Engineer: The target is a bacterial anti-sigma factor antagonist: MFIKKELSKEQVLLKISLPLDGETAVTFQEYLDELLAGPHKIITFDLTEVKAINSSSLGKILLFRQKLIDQVRTFQIRGCSDQLYSVFKLILFDRIIDIKKERTITI

The starting nanobody, numbered sequentially, is: EVQLVESGGGLVQPGGSLRLSCAASGGTISDAVIGWFRQAPGKEREFVAAIIIIINYKAYADSVKGRFTISADNSKNTAYLQMNSLKPEDTAVYYCAKLLESLGFDWGQGTLVTVSS

Structure prediction before any mutation:
């Protein structure tokens, strides 16, 4: 399940409760495109319930971040499992993305 | 299940170069995340470099940045670690690993690199 929630005029949260794999790839990209076209300056992902991720989805996250930087917008991750966080640290995503295991809000 | 076999290790003098290979079988690496790790005697295994092959994203530990280059050749189903300007502290068994979608790893058996005069 993908849940988009406006937190304020400037901030939107996307909560993801599905594996980020080949079966979810089209839907994931549709949400990314909608957020890129949207007005919010700060985009937050809650990945707490994401238990699987493939390399294509990691690439989508990087490209999404770069597009937001080009738009002078902020991307952050608030909420991920210990195991997913370890993957992010391994590939040094935490050096280029503001990642915290603590959620911003529970939804 | 993908099997990974490292090769290219050996004895080299400080300042020398080696290229490690990580050959995959039982599956392709064209859409994989491949990492290189190393473990020196009495130390924990540490991250060296990683590549997200489909987008050619590369990451390096600070201790090897500027000296090591990770790459992949999809036609040979092989990832590489080019190690230049080697130092005695680079001495370790080097492992390649493939990230699984379940967030685990498939590991190779390792190849020994010794940097000594």
């Amino acid at each position: 399940m993908f849940i988009k929630k406006e937190l304020s005029k400037e901030q939107v949260l996307l909560k993801i409760s599905l594996p980020l794999d080949g079966e979810t790839a089209v839907t994931f990209q549709e949400y990314l495109d909608e957020l890129l076209a949207g007005p919010h300056k700060i985009i937050t992902f809650d990945l707490t319930e994401v238990k699987a991720i493939n390399s294509s989805s990691l690439g989508k996250i990087l490209l999404f971040r770069q597009k937001l930087i080009d738009q002078v917008r902020t991307f952050q991750i608030r909420g991920c499992s210990d195991q997913l966080y370890s993957v992010f640290k391994l590939i040094l995503f935490d050096r280029i993305i503001d990642i915290k295991k603590e959620r911003t809000i529970t939804i | 299940e993908v099997q990974l076999v490292e090769s290219g290790g050996g004895l080299v003098q400080p300042g020398g170069s080696l290229r490690l290979s990580c050959a995959a079988s039982g599956g392709t690496i064209s859409d994989a995340v491949i990492g290189w790790f190393r473990q020196a005697p009495g130390k924990e295994r540490e991250f060296v470099a990683a590549i997200i092959i489909i987008i050619n994203y590369k990451a390096y530990a600070d201790s090897v940045k500027g000296r090591f280059t990770i790459s992949a050749d999809n036609s040979k189903n092989t990832a590489y670690l080019q190690m230049n300007s080697l130092k005695p502290e680079d001495t370790a068994v080097y492992y390649c690993a493939k990230l699984l979608e379940s967030l685990g790893f498939d590991w190779g058996q390792g190849t020994l690199v010794t940097v000594s005069s």

Analyst: All structures here are computed, so every effect on binding is a prediction rather than a measurement.

Engineer: What does A32S, in the binder's CDR1, do?

Analyst: The predicted effect is neutral, so the starting design stays. Alanine only grazes the target's S55, and serine's added hydroxyl finds no new contact.

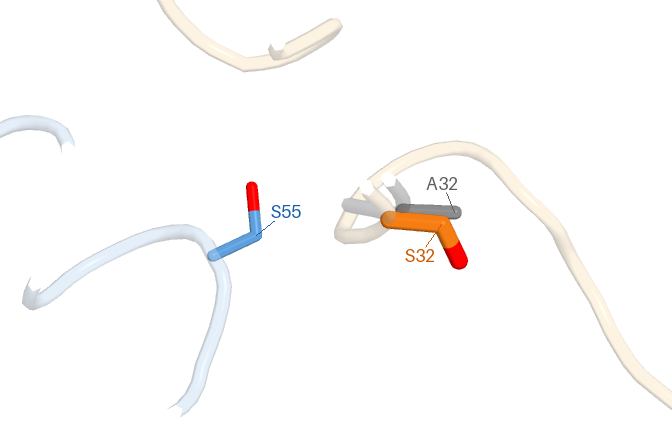
A32S beside target S55, with the old side chain gray, the new one orange and target residues blue. Throughout, dashed lines are the polar contacts of just the one model drawn; only those that persist from model to model count as bonds in the text.

Engineer: What about S102D with L103G, in CDR3?

Analyst: The predicted effect is strongly negative, and the complex cannot be modelled reliably. The binder's S102 only brushes the target's K51 and Q83, but L103 rests against both, plus the hydrophobic L84 and V87. Glycine removes that side chain, a plausible cause, though the new aspartate may contribute.

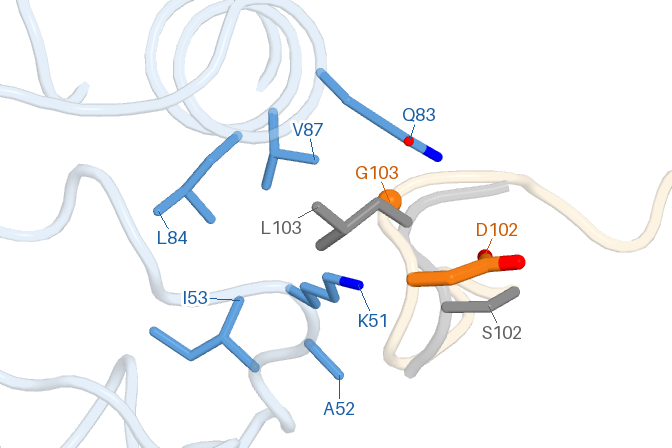
L103G and S102D near target K51, Q83, L84 and V87.

Engineer: And I55Y with A59E, in CDR2?

Analyst: Together they have a negative predicted effect. The binder's I55 lies against target G59. Tyrosine keeps that contact, reaches target S56 and L63, and hydrogen-bonds to the S56 backbone. However, glutamate gives up alanine's contact with target L92 and only skims I91 and I96, while the binder's Y57 loses target F93. A charge may suit this greasy patch poorly, but neither swap is isolated.

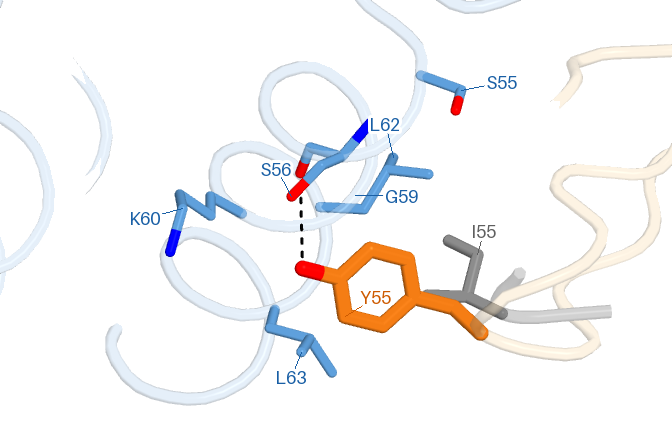
I55Y near target S56, G59 and L63.

Engineer: How does L103V fare alone?

Analyst: Its predicted effect is strongly negative. Valine still touches the target's Q83 and V87 but loses K51 and L84. Both side chains are hydrophobic, so the likely problem is valine's shorter reach.

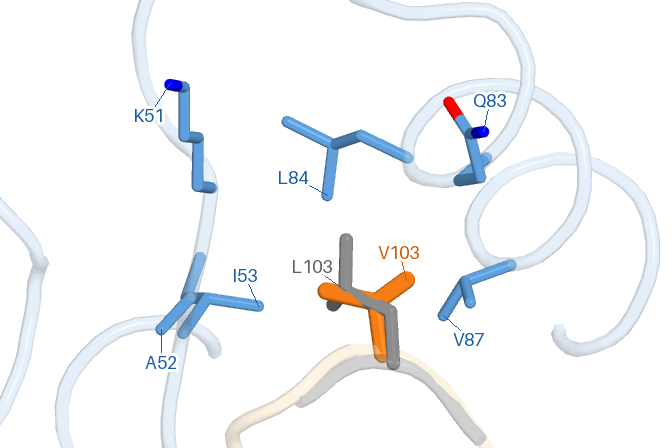
L103V near target K51, Q83, L84 and V87.

Engineer: Suppose CDR3 takes L99I and E101I.

Analyst: This round's predicted effect is negative. Position 99 keeps its contact with target V87. Isoleucine at 101 touches target I53, L84 and V87, but the backbone hydrogen bond to I53 and the contact with N54 disappear. The binder's S102 gains target A52, while L103 loses K51, Q83 and L84. I infer that the loop shifts at the expense of position 103.

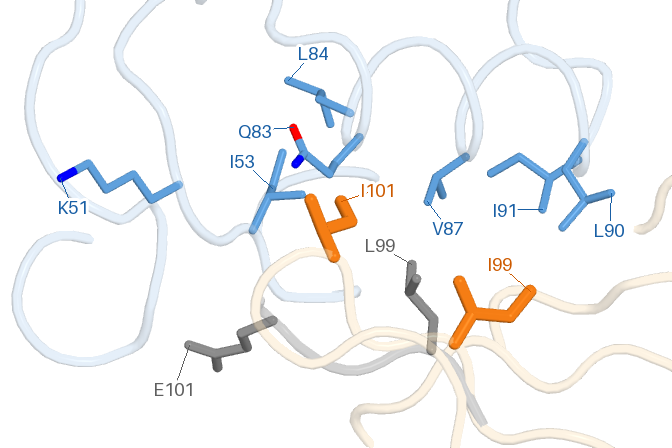
E101I and L99I near target I53, L84 and V87, with the old binder laid onto the new pose.

Engineer: What happens with L103A?

Analyst: The predicted effect is strongly negative, with no dependable binding pose. A methyl group probably cannot replace leucine's span from target K51 to L84 and V87. Shrinking this residue is enough to do the damage without any change at 102.

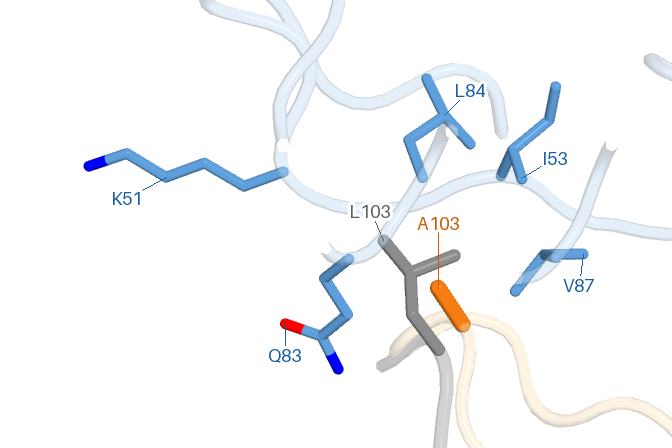
L103A near target K51, Q83, L84 and V87.

Engineer: How about Y57R in CDR2 with E101S in CDR3?

Analyst: For that pair, the predicted effect is strongly negative. The binder's Y57 nestles against target L62, F93 and I96 and hydrogen-bonds to the I91 backbone. Arginine retains only L62. Serine at 101 keeps the backbone bond to target I53 and the N54 contact, and no longer puts a negative charge near target D21. It loses the packing against I53, though, and the binder's L103 loses target K51. I suspect the missing aromatic ring, but both swaps cost contacts.

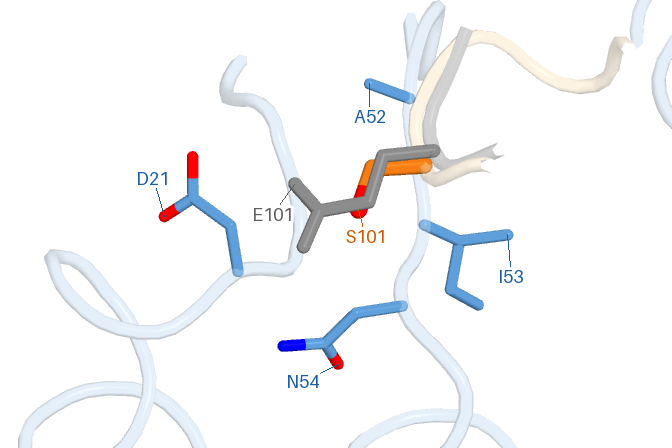
E101S near target D21, I53 and N54.

Engineer: What do G104P and F105D do, further along CDR3?

Analyst: They give a strongly negative predicted effect and no trustworthy pose. The binder's G104 has no consistent target contact, while F105 leans on target L90. Proline could restrict the loop's shape, and aspartate replaces a hydrophobic ring with a charge. Either could be responsible.

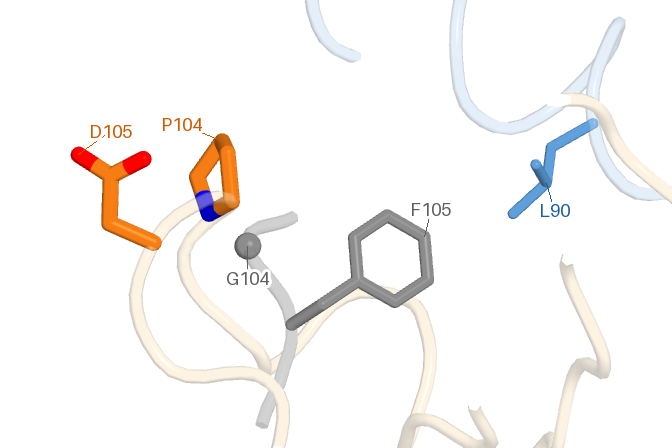
F105D and G104P near target L90, with the variant laid onto the earlier design's pose.

Engineer: And I55V with L103Y?

Analyst: The predicted effect is positive, and both swaps enter the best design so far. Valine keeps isoleucine's contact with target G59. Tyrosine preserves all of leucine's contacts, adds target A52 and I53, and hydrogen-bonds to the backbone of V50 and A52. A large ring with a polar tip seems well suited to a site that combines hydrophobic side chains with accessible backbone. The contacts point to tyrosine, although the pair is not separated.

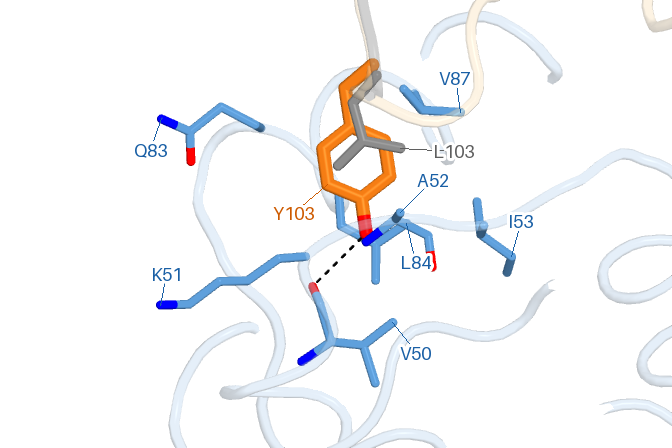
L103Y among target V50, K51, A52, I53, Q83, L84 and V87.

Engineer: From there, what about L99M with Y103F?

Analyst: Here the predicted effect is neutral, so neither is kept. Methionine holds target V87 and also reaches L58. Phenylalanine keeps tyrosine's packing but lacks the hydroxyl for its hydrogen bonds. The ring may matter more than those bonds, or methionine may offset their loss.

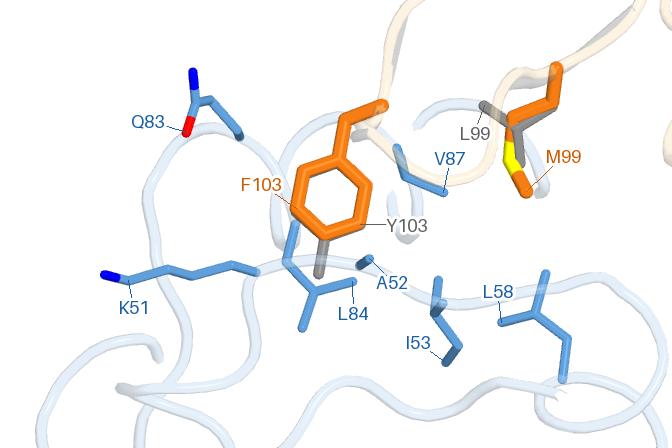
Y103F and L99M near target A52, I53, L58, L84 and V87.

Engineer: What does A32S do on the design carrying V55 and Y103?

Analyst: This time its predicted effect is positive, and it joins the best design so far. Serine, like alanine, only grazes target S55, so the contacts don't explain the gain or the difference from the first round.

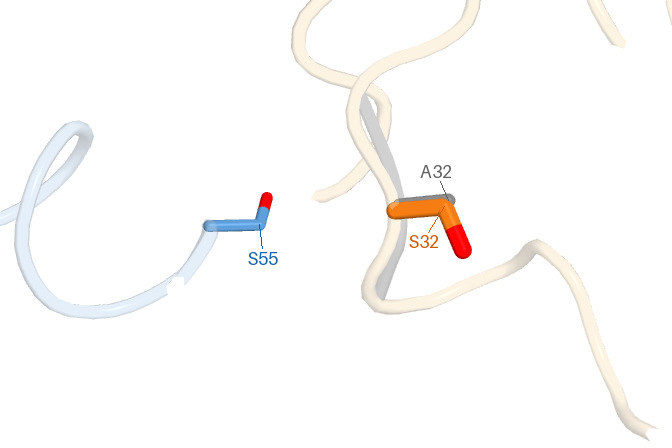
A32S beside target S55.

Engineer: How does Y103S turn out?

Analyst: It has a strongly negative predicted effect. Serine hydrogen-bonds to the target's I53 backbone, but all of tyrosine's packing and its bonds to V50 and A52 are gone. The binder's E101 also loses its backbone bond to target I53, and the binder's I52 loses target L58, although Y57 gains target I96. A hydroxyl without the ring appears insufficient.

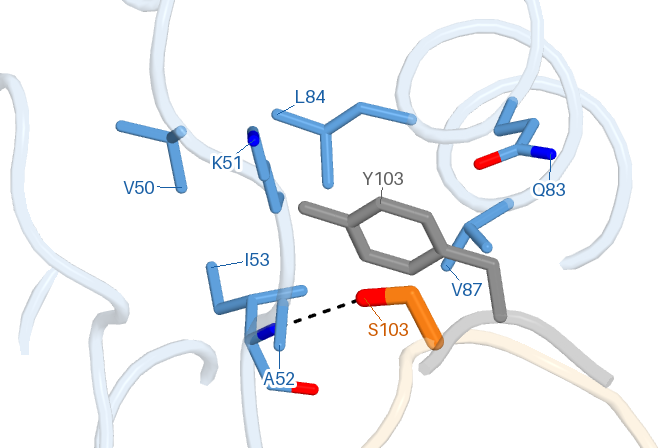
Y103S near target V50, A52, I53, L84 and V87.

Engineer: And E101P with Y103R?

Analyst: The combined predicted effect is strongly negative. Proline, which has no backbone NH to donate, loses the hydrogen bond to target I53 and the contact with N54, and only skims I53. Arginine makes no lasting contact where tyrosine sat. The binder's Y57 gains target I96, but both CDR3 positions have largely let go.

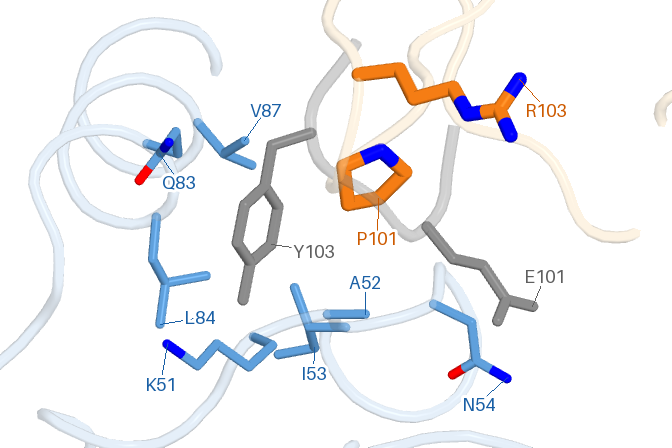
Y103R and E101P near target I53, N54, L84 and V87.

Engineer: What about Y57R with Y103F?

Analyst: Again the predicted effect is strongly negative. Phenylalanine preserves the packing at 103 without the hydrogen bonds. Arginine at 57 keeps target L62 but loses F93 and the bond to the I91 backbone. Since Y103F is tolerated alongside L99M, and both rounds with Y57R fare poorly, arginine is the likelier cause.

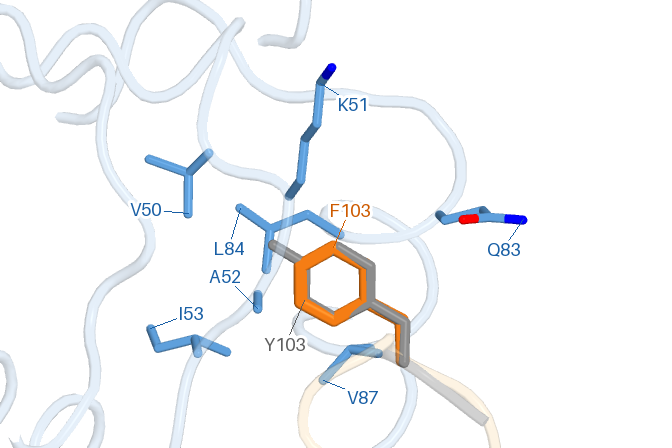
Y103F near target V50, A52, I53, L84 and V87.

Engineer: What comes of L99I with F105M?

Analyst: Their predicted effect is positive, and both enter the best design so far. Isoleucine still meets target V87 and methionine still meets L90, so both sites stay hydrophobic. Elsewhere, the binder's I52 and I54 gain target S55 and S56 respectively, and its E101 no longer sits close to the like-charged target D21. A subtle reseating may explain the gain, with neither swap credited alone. It also suggests that E101I was the trouble in the earlier L99I round.

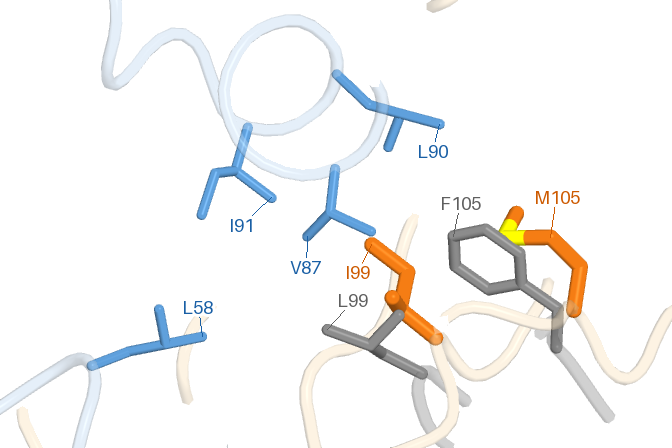
L99I and F105M near target V87 and L90.

Engineer: And Y103R by itself?

Analyst: The predicted effect is strongly negative, and no reliable pose emerges. Tyrosine's packing and backbone bonds probably cannot be matched by a flexible, positive side chain beside target K51, L84 and V87. Size alone seems not to be enough.

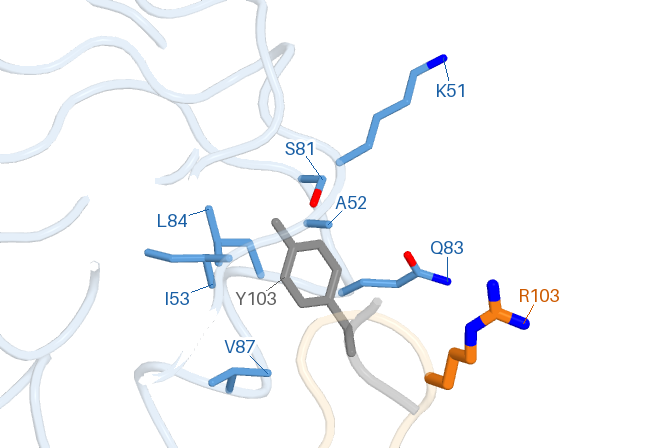
Y103R near target K51, I53, Q83, L84 and V87.

Engineer: Which design is best overall?

Analyst: The one carrying A32S, I55V, L99I, L103Y and F105M. Its predicted effect relative to the start is strongly positive, and its interface is modelled with confidence: EVQLVESGGGLVQPGGSLRLSCAASGGTISDSVIGWFRQAPGKEREFVAAIIIIVNYKAYADSVKGRFTISADNSKNTAYLQMNSLKPEDTAVYYCAKILESYGMDWGQGTLVTVSS

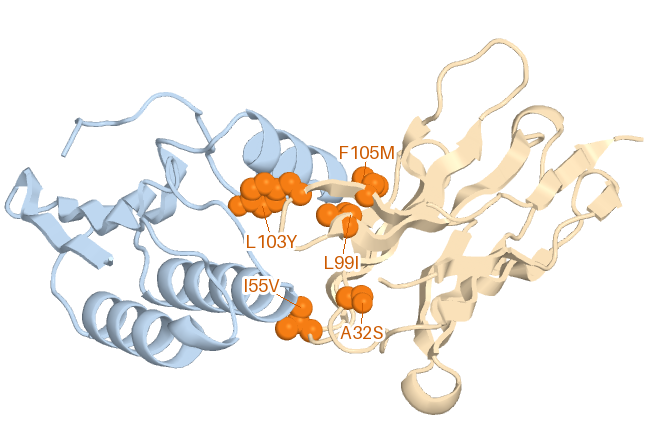
The whole final complex, with the target pale blue, the binder pale orange and side chains that differ from the start as orange spheres.

Engineer: So what does this target want from a binder?

Analyst: The predictions favor a large, uncharged side chain at binder position 103, spanning target K51 to I53 and Q83, L84 and V87. The best design uses tyrosine, and phenylalanine appears tolerable. They also favor tyrosine at 57, against target L62, F93 and I96 and bonded to the I91 backbone, and hydrophobic residues at 99 and 105, facing target V87 and L90. Position 101 should apparently keep its backbone bond to target I53. Valine at 55 and alanine at 59 fit against target G59 and L92, while serine at 32 helps in one background for reasons that are unclear.

The modelled interface also draws on binder residues never swapped here: D31 and V33 at target S55, I52 at L58 and F93, framework F37 and F47 at L90, and D62 in a salt bridge with R95.

The clearest things to avoid are small residues or arginine at 103. With less certainty, because they appear only in pairs, the predictions also disfavor arginine at 57, acidic residues at 59 or 105, isoleucine at 101, and proline at 101 or 104.